# A nanobody against an Acidimicrobiia thioredoxin

The target is a thioredoxin from Acidimicrobiia, one of a family of small proteins that carry out thiol–disulfide exchange. Its site combines an exposed tryptophan, a cluster of acidic residues, one face of a helix and a largely nonpolar loop.

Target sequence: MTTRPHPTTDARFAFDVLRADQPVVVDFYADWCRSCQLLDPVLDELAADWGDRIRVVKLDVEANPHTAERYGVKGIPTLILFEAGEERDRMVNVIRRQAIEDRLGTLVP

Starting nanobody: QVQLQESGGGLVQAGGSLRLSCAASGSTISDTGMTWYRQAPGKQREWVATMLFPDMFFYASSVEGRFTLSRDNAKNTVYLQMNSLKPEDTAVYYCNLKRGGKDYWGQGTQVTVSS

Backbone model:
């Protein structure tokens, strides 16, 4: 089974992320962000490998500024790990696969 | 209906300054973002700077330190202060707003920087 990152919005964030049954990694990005573009294929690979264990969700901060403001996202890309509706960790401007896996591997068995 | 109007462009000598304005109607800017792009003749449109609600600012590396975003919520207007202008900054400058899954663009304002 191949799982892909899927978009969320200000309106859907609670449903897609906060009420999810599994841990969720949220990618806060913008179309013009070069580092975000470099992160995209890394997240595609991770989502496929993680399958149902960890959901990968993307939020465009230009189109959805209220959620970015709510969680104090001040740089992009930002990855935030949510579990049971609560923020557990965040990584700002981290785009290398091994760094992401190392950080999340200590939080999600 | 969302409408955007750029103004403040003109001809300036290298090293000079200009301040661009993007006035919005039909949507408030106090709870959304605004992005500046530019396009020189024969080139692809290039991202310049983005202001996000409430006070996050991002700049392309080519303009960082020279260009500054600000806003006036009462006038529903975003400003781009352009200092230390270079001939390479010559372009039509556009503002863009995303709302309801749609992109809204102004008509553009010409900036010409002579050497």
């Amino acid at each position: 089974m191949t799982t892909r990152p899927h978009p969320t919005t200000d309106a859907r964030f609670a449903f897609d992320v906060l009420r999810a049954d599994q841990p969720v990694v949220v990618d806060f990005y913008a179309d013009w962000c070069r580092s975000c573009q470099l992160l995209d294929p890394v997240l595609d690979e991770l989502a496929a490998d993680w399958g149902d264990r960890i959901r990968v969700v993307k939020l465009d901060v230009e189109a959805n500024p209220h959620t970015a403001e709510r969680y104090g996202v001040k740089g992009i890309p930002t990855l935030i790990l949510f579990e049971a509706g609560e923020e557990r960790d965040r990584m700002v401007n981290v785009i290398r696969r091994q760094a992401i896996e190392d950080r999340l591997g200590t939080l999600v068995p | 209906q969302v409408q955007l109007q750029e103004s403040g462009g003109g001809l300036v000598q290298a090293g000079g300054s200009l301040r661009l304005s993007c006035a919005a109607s039909g949507s408030t800017i106090s709870d959304t973002g605004m992005t500046w792009y530019r396009q020189a003749p024969g080139k692809q449109r290039e991202w310049v700077a983005t202001m996000l609600f409430p006070d996050m600012f991002f700049y392309a590396s080519s303009v960082e330190g020279r260009f500054t975003l600000s806003r006036d919520n009462a006038k529903n207007t975003v400003y781009l202060q352009m200092n230390s202008l270079k001939p390479e900054d010559t372009a039509v400058y556009y503002c863009n707003l995303k709302r309801g899954g749609k992109d809204y663009w102004g008509q553009g304002t010409q900036v010409t920087v002579s050497s």

All structures and binding outcomes described here come from a model, and none has been measured. Numbering is sequential along each chain.

At the start, the binder's framework W47 and CDR2 residues T50 and F58 surround target W32. Also in CDR2, L52 rests on target V61 and E62, F53 on target P65 and E69, and M56 on target V73 and K74. CDR1 residue T35 hydrogen-bonds to target E62, and CDR3 residue K98 forms a salt bridge with target D31. Each step changes the parent, the best binder design so far, and is compared with it.

## L52→R + F53→H

The CDR2 changes L52→R + F53→H are predicted to be deleterious. The model cannot place the variant reliably, so its contacts are unknown. Arginine might seem suited to target E62, but leucine also covers target V61, and making both binder positions polar plausibly sacrifices nonpolar packing.

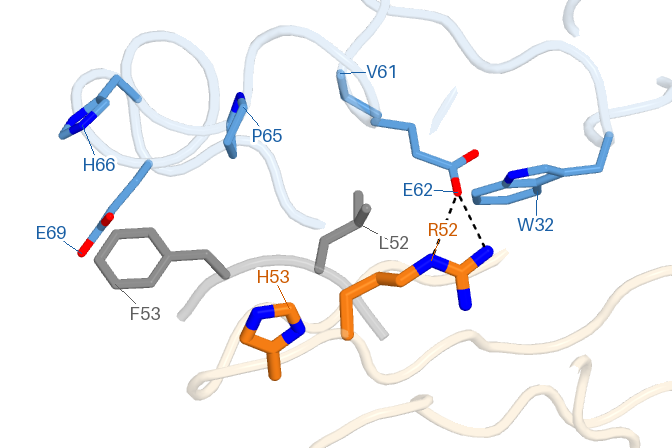
L52→R + F53→H near target V61, E62, P65 and E69, with old side chains gray, new ones orange and target residues blue. Only one of the repeated predictions is pictured each time, with dashes for its possible hydrogen bonds; some don't hold up in repeat predictions, and the text doesn't count them.

## D31→L + L52→V + F53→T + M56→L

Together, these changes are expected to reduce affinity. Binder D31, in CDR1, lies against target H66 in the parent, while the other positions supply much of the CDR2 packing. Shortening those CDR2 side chains at once may leave gaps, though no dependable pose is available to show it.

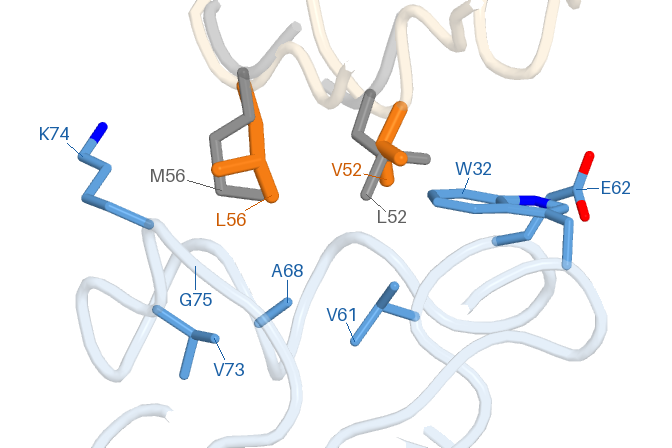
L52→V + M56→L beside target V61, E62, V73 and K74.

## T35→N + F53→K

With T35→N + F53→K, the nanobody is less likely to bind, by the model. Its placement becomes uncertain. Asparagine may not reproduce threonine's hydrogen bond to target E62, and lysine, although opposite in charge to target E69, lacks the flat ring that lies on target P65.

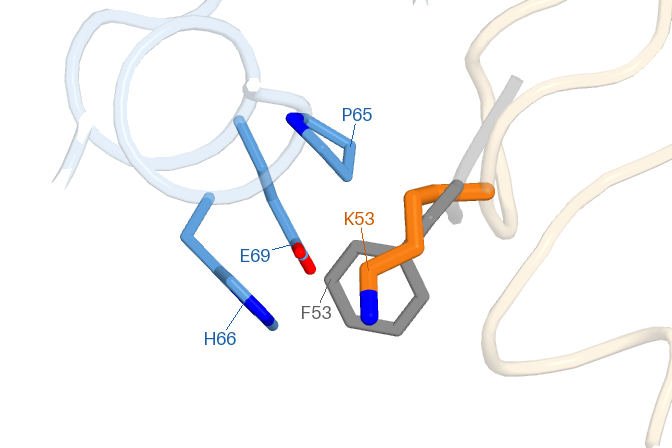
F53→K with target P65, H66 and E69.

## D31→V + M56→Y + K98→H

These changes, one in each CDR, are expected to hurt. Histidine is shorter than lysine and mostly uncharged, so the salt bridge to target D31 probably disappears. Tyrosine also brings a rigid ring where methionine meets target V73 and K74. Without a settled pose, neither explanation can be checked.

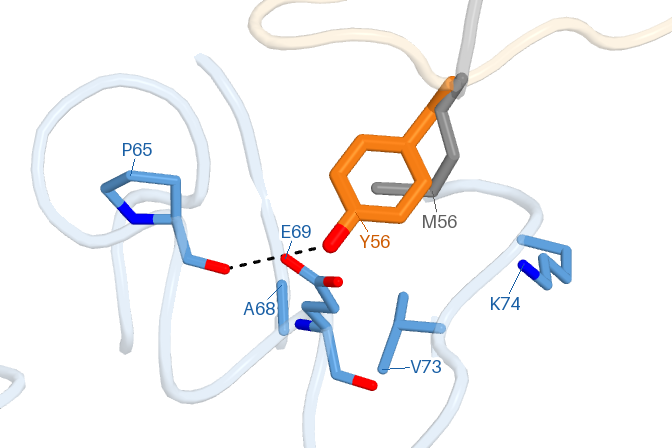
M56→Y near target A68, E69, V73 and K74.

## F53→D + M56→F + F58→Y + K98→F

The predicted effect of this set is deleterious, and no clear binding geometry emerges. Charge offers a possible reason: aspartate at binder position 53 would face acidic target E69, while phenylalanine at 98 removes the positive partner of target D31. The effects of the new rings at 56 and 58 cannot be separated out.

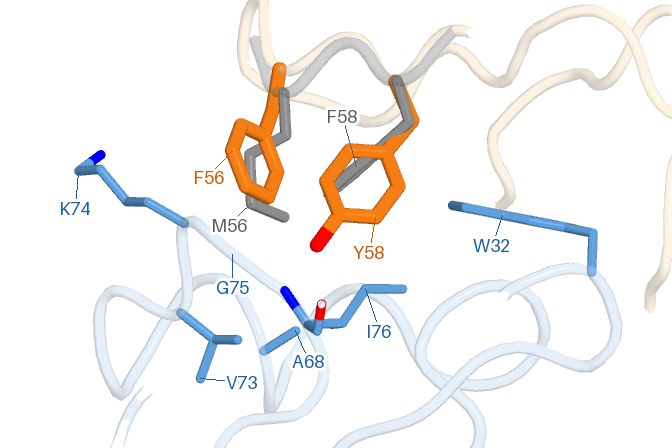
F58→Y + M56→F laid onto the parent's pose, with target W32, V73, K74 and I76.

## T35→D + T50→E + L52→Q + P54→V

By the model, this variant is less likely to bind. In the parent, T35, T50 and L52 all contact target E62, T50 hydrogen-bonds to target W32, and P54 touches target E69. The variant's pose is unresolved, but new carboxylates around E62 would be expected to repel it, and losing proline may loosen CDR2.

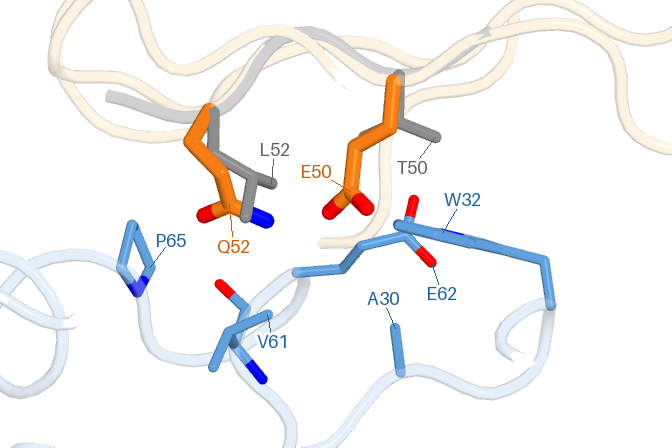
L52→Q + T50→E superimposed on the parent's pose, near target W32, V61 and E62.

## D31→G + F53→Y + F58→W

This combination is predicted to be neutral. Binder W58 keeps phenylalanine's contacts with target W32 and I76, reaches target V61 and hydrogen-bonds to the backbone of target K74. However, Y53 retains target E69 while losing P65, and G31 only grazes target P65 and H66. Gains and losses may cancel, and the starting design remains the parent.

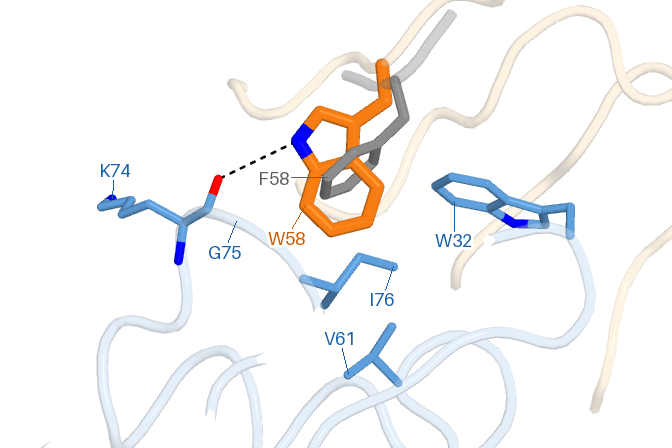
F58→W among target W32, V61, K74, G75 and I76.

## D31→L + M34→T + L52→V + M56→L

Affinity is expected to fall with these changes. Binder M34 has no steady target contact, so threonine there could act through the fold of CDR1. Shorter side chains at 52 and 56 might also withdraw from target V61 and V73, but the model offers no trustworthy complex to examine.

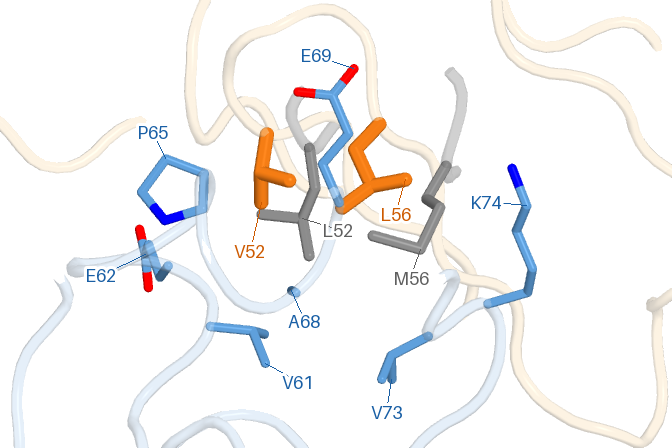
M56→L + L52→V with target V61, E62, V73 and K74.

## D31→L + T32→Y + F53→T + M56→L

This set is also expected to hurt, and it leaves the binding orientation in doubt. Binder T32 only brushes target P65, and a bulky tyrosine may not fit there. Meanwhile, position 53 loses its ring against the same proline. Either change could disturb the fit along the helix.

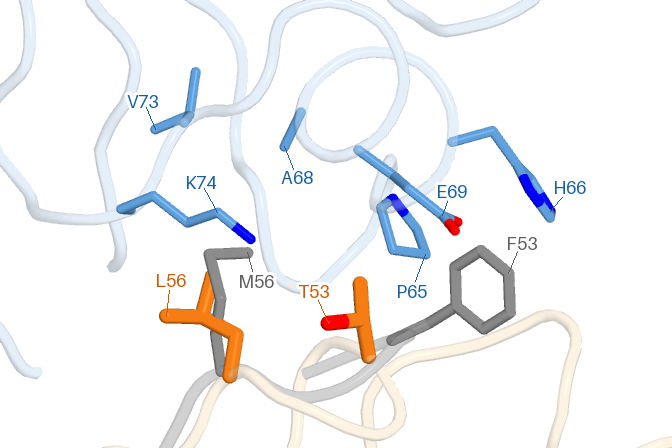
F53→T + M56→L near target P65, E69, V73 and K74.

## T32→G + K98→P

T32→G + K98→P is predicted to be deleterious. Proline cannot replace lysine's salt bridge to target D31 and restricts the CDR3 backbone, while glycine may make CDR1 more mobile. The lost charge is a plausible cause, although the pair is tested together and yields no reliable pose.

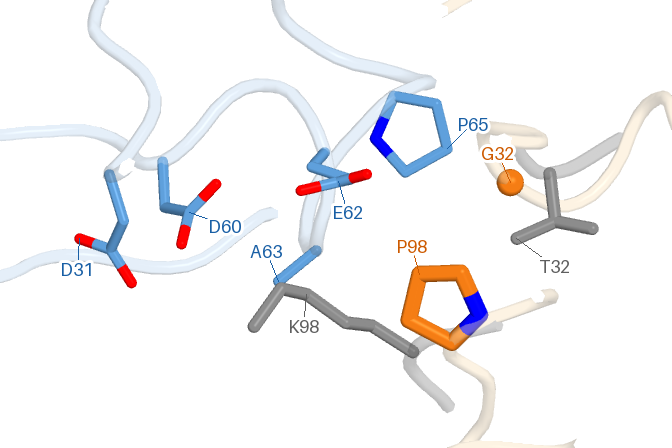
K98→P + T32→G beside target D31, D60, E62 and P65.

## T32→N + F53→L + F58→E + K98→T

The model rates this variant less likely to bind and finds no convincing placement for it. Glutamate at 58 puts a charge where phenylalanine meets nonpolar target W32 and I76, probably at a cost in desolvation. Threonine at 98 also gives up the charge facing target D31. The parent is unchanged.

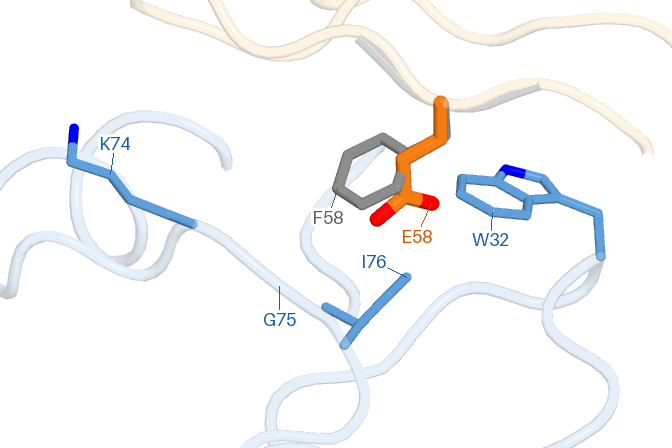
F58→E laid onto the parent's pose, with target W32, K74, G75 and I76.

## G33→S + K98→R + D103→R

These changes are expected to enhance affinity. Neither G33 in CDR1 nor D103 in CDR3 holds a steady contact in the parent. Now S33 hydrogen-bonds to the backbone of target E62, and R103 forms salt bridges with target D31 and E62. R98 keeps the bridge to target D31 and adds target D60.

Replacing an acid with a base beside this acidic cluster is an attractive explanation, though no change is isolated. All three are carried forward.

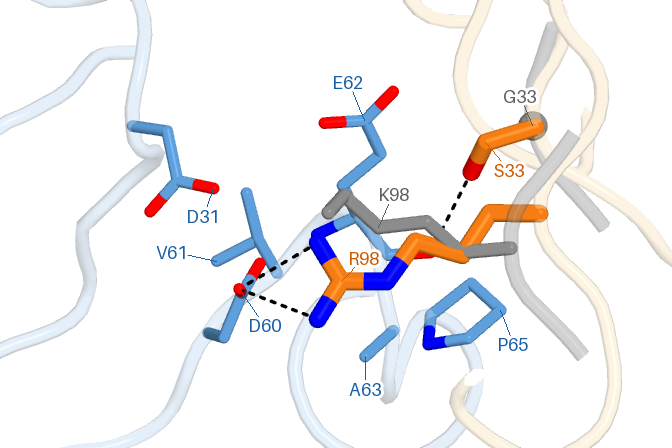
K98→R + G33→S with target D31, D60, E62 and A63.

## M56→L + R98→K

M56→L + R98→K is predicted to be strongly beneficial. The restored lysine keeps arginine's salt bridges to target D31 and D60 and also packs against D60. Leucine stays on target K74 but loses V73.

These small differences do not explain so large a gain. Lysine may fit better beside binder R103, or leucine may cost less flexibility on binding than methionine. M56→L also appears in earlier unfavorable sets, so its company seems to matter. This variant becomes the parent.

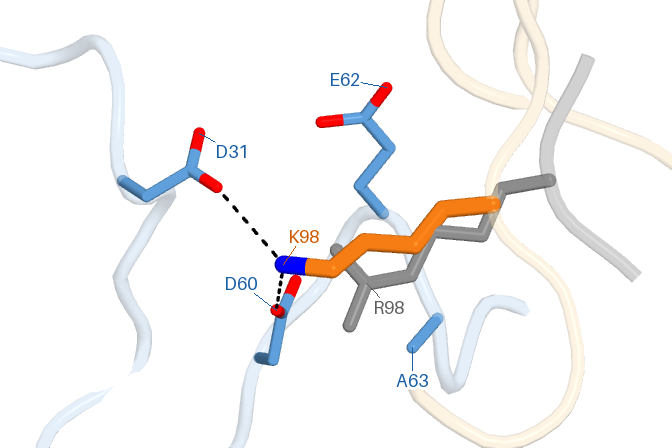
R98→K facing target D31, D60, E62 and A63.

## L52→V + D55→H

L52→V + D55→H is expected to leave affinity about the same. V52 keeps target E62 and trades V61 for P65, while H55 hydrogen-bonds to target E69 from a previously unengaged CDR2 position.

The pose shifts: binder S33 gains a hydrogen bond to target E62 as T35 loses one, and L56 and F58 gain packing as F53 and P54 lose it. The exchange appears even, and the parent is retained.

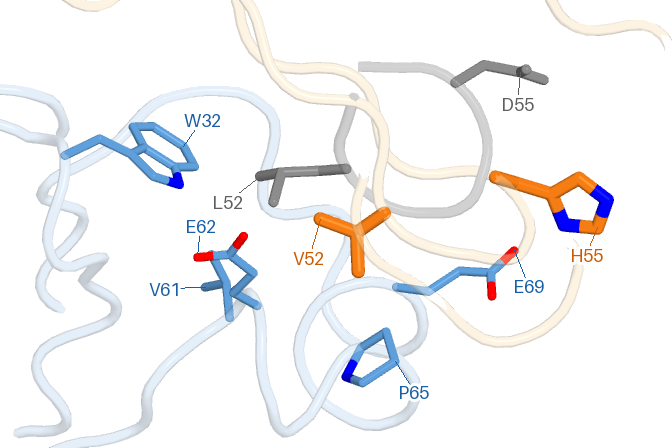
L52→V + D55→H near target V61, E62, P65 and E69.

## S33→Q + T35→K + R103→A

This variant is far less likely to bind, by the model. Alanine at 103 loses the salt bridges to target D31 and E62. Q33 hydrogen-bonds to E62, but K35 gives up threonine's bond to it and lies against target W32.

The binder moves, bringing W47 onto target C33 and I76 but breaking the hydrogen bond from T50 to target W32. Lost charge pairing and crowding by longer side chains may both contribute.

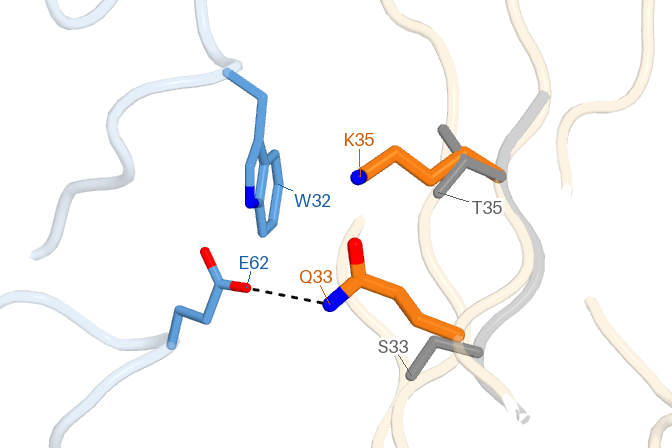
S33→Q + T35→K by target W32 and E62, with the parent laid onto the new pose.

## D31→F + T35→I + G101→W + R103→Y

A large reduction in affinity is expected from these changes. Tyrosine cannot maintain R103's salt bridges to target D31 and E62, nor can isoleucine maintain T35's hydrogen bond. Binder D31 and G101 only skim the target in the parent. No credible pose results, which suggests that hydrophobic bulk is a poor substitute for polar partners here.

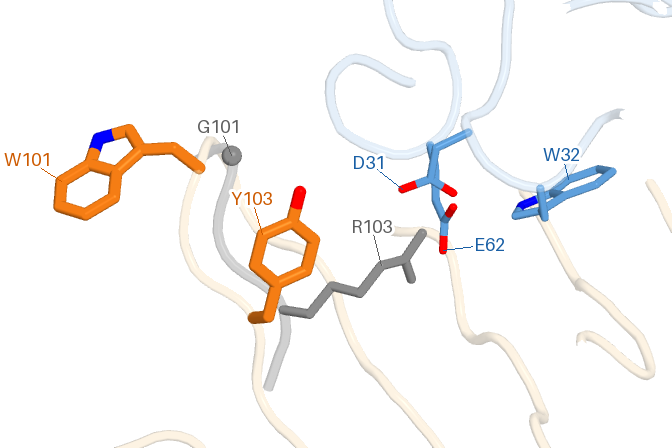
R103→Y + G101→W superimposed on the parent's pose, near target D31, W32 and E62.

## M34→V + L52→V + F53→T + D55→H

This combination is expected to help. T53 keeps phenylalanine's contact with target P65 and adds a hydrogen bond to target E69. V52 moves from target V61 to P65 while keeping E62, H55 only grazes target E69, and V34 makes no steady contact. Elsewhere, binder S33 replaces T35 in hydrogen-bonding to E62, and L56 moves from target K74 to P65.

Because L52→V + D55→H alone is predicted to be neutral, the gain appears to require M34→V, F53→T or both. Threonine's hydrogen bond is the visible candidate, but F53→T also occurs in earlier unfavorable sets, so any benefit may depend on context. All four changes pass into the new parent.

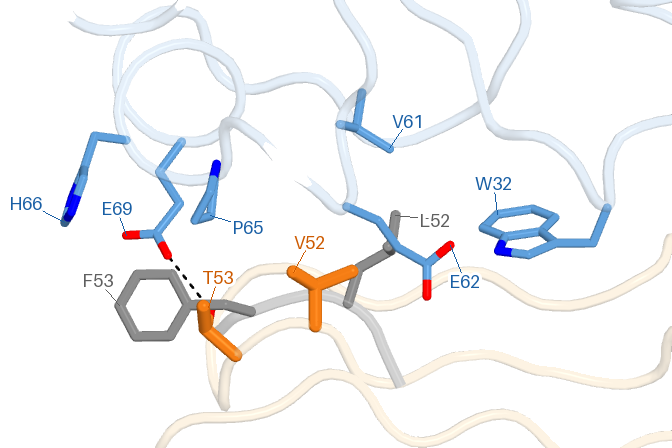
L52→V + F53→T with target V61, E62, P65 and E69.

## S33→Y + T50→D + L56→G + F58→S

These changes are predicted to be strongly deleterious, and the complex is no longer well defined. In the parent, L56 covers target P65, A68 and E69, while F58 nestles among target W32, V61, K74, G75 and I76. Glycine and serine would leave those surfaces bare. Aspartate at 50 may also repel target E62, and tyrosine at 33 may crowd it. The parent stands.

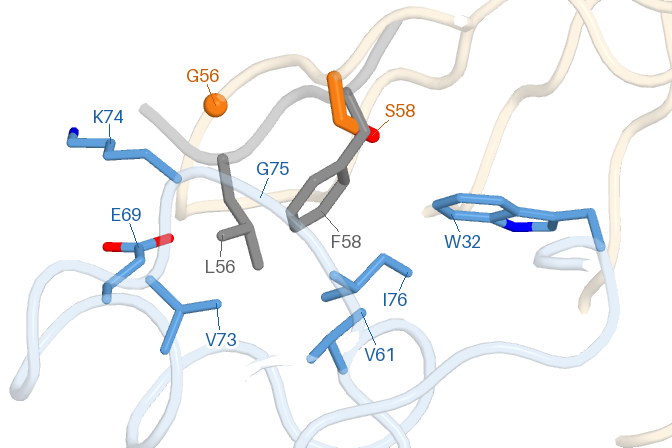
F58→S + L56→G laid onto the parent's pose, with target W32, V61, E69, K74 and I76.

## The resulting design

The best design carries G33→S + M34→V + L52→V + F53→T + D55→H + M56→L + D103→R. By the model, it is far more likely to bind than the starting nanobody, and its interface is predicted with confidence.

Final sequence: QVQLQESGGGLVQAGGSLRLSCAASGSTISDTSVTWYRQAPGKQREWVATMVTPHLFFYASSVEGRFTLSRDNAKNTVYLQMNSLKPEDTAVYYCNLKRGGKRYWGQGTQVTVSS

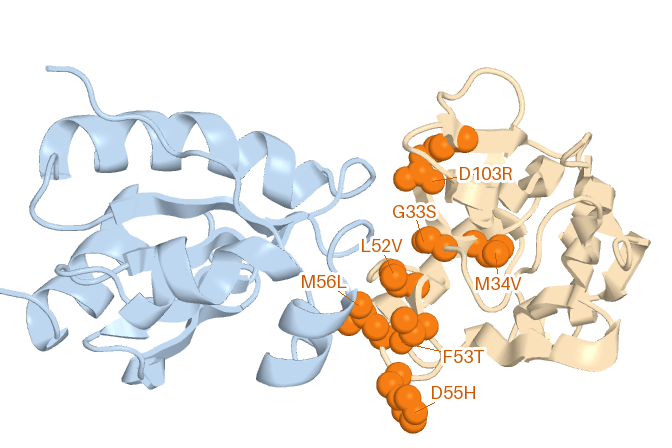
The whole final complex, with the target pale blue, the binder pale orange and side chains that differ from the start as orange spheres.

## What this target wants from a binder

The predictions favor positive charge opposite target D31 and E62, supplied by binder K98 and R103. They favor small hydroxyl side chains for close hydrogen bonds: binder S33 to target E62, T50 to target W32 and T53 to target E69. Aromatic binder W47 and F58 flank target W32, and position 58 may also accommodate tryptophan. Compact aliphatic V52 and L56 cover the helix around target P65.

The predictions disfavor sets of changes that remove the CDR3 positive charges, put acids beside target E62, E69 or W32, enlarge binder positions 33 and 35, or strip the nonpolar side chains from 56 and 58. Because the changes come in groups, these preferences depend on context: the smaller CDR2 side chains are favored here only in designs that already have S33 and R103 facing the acidic cluster.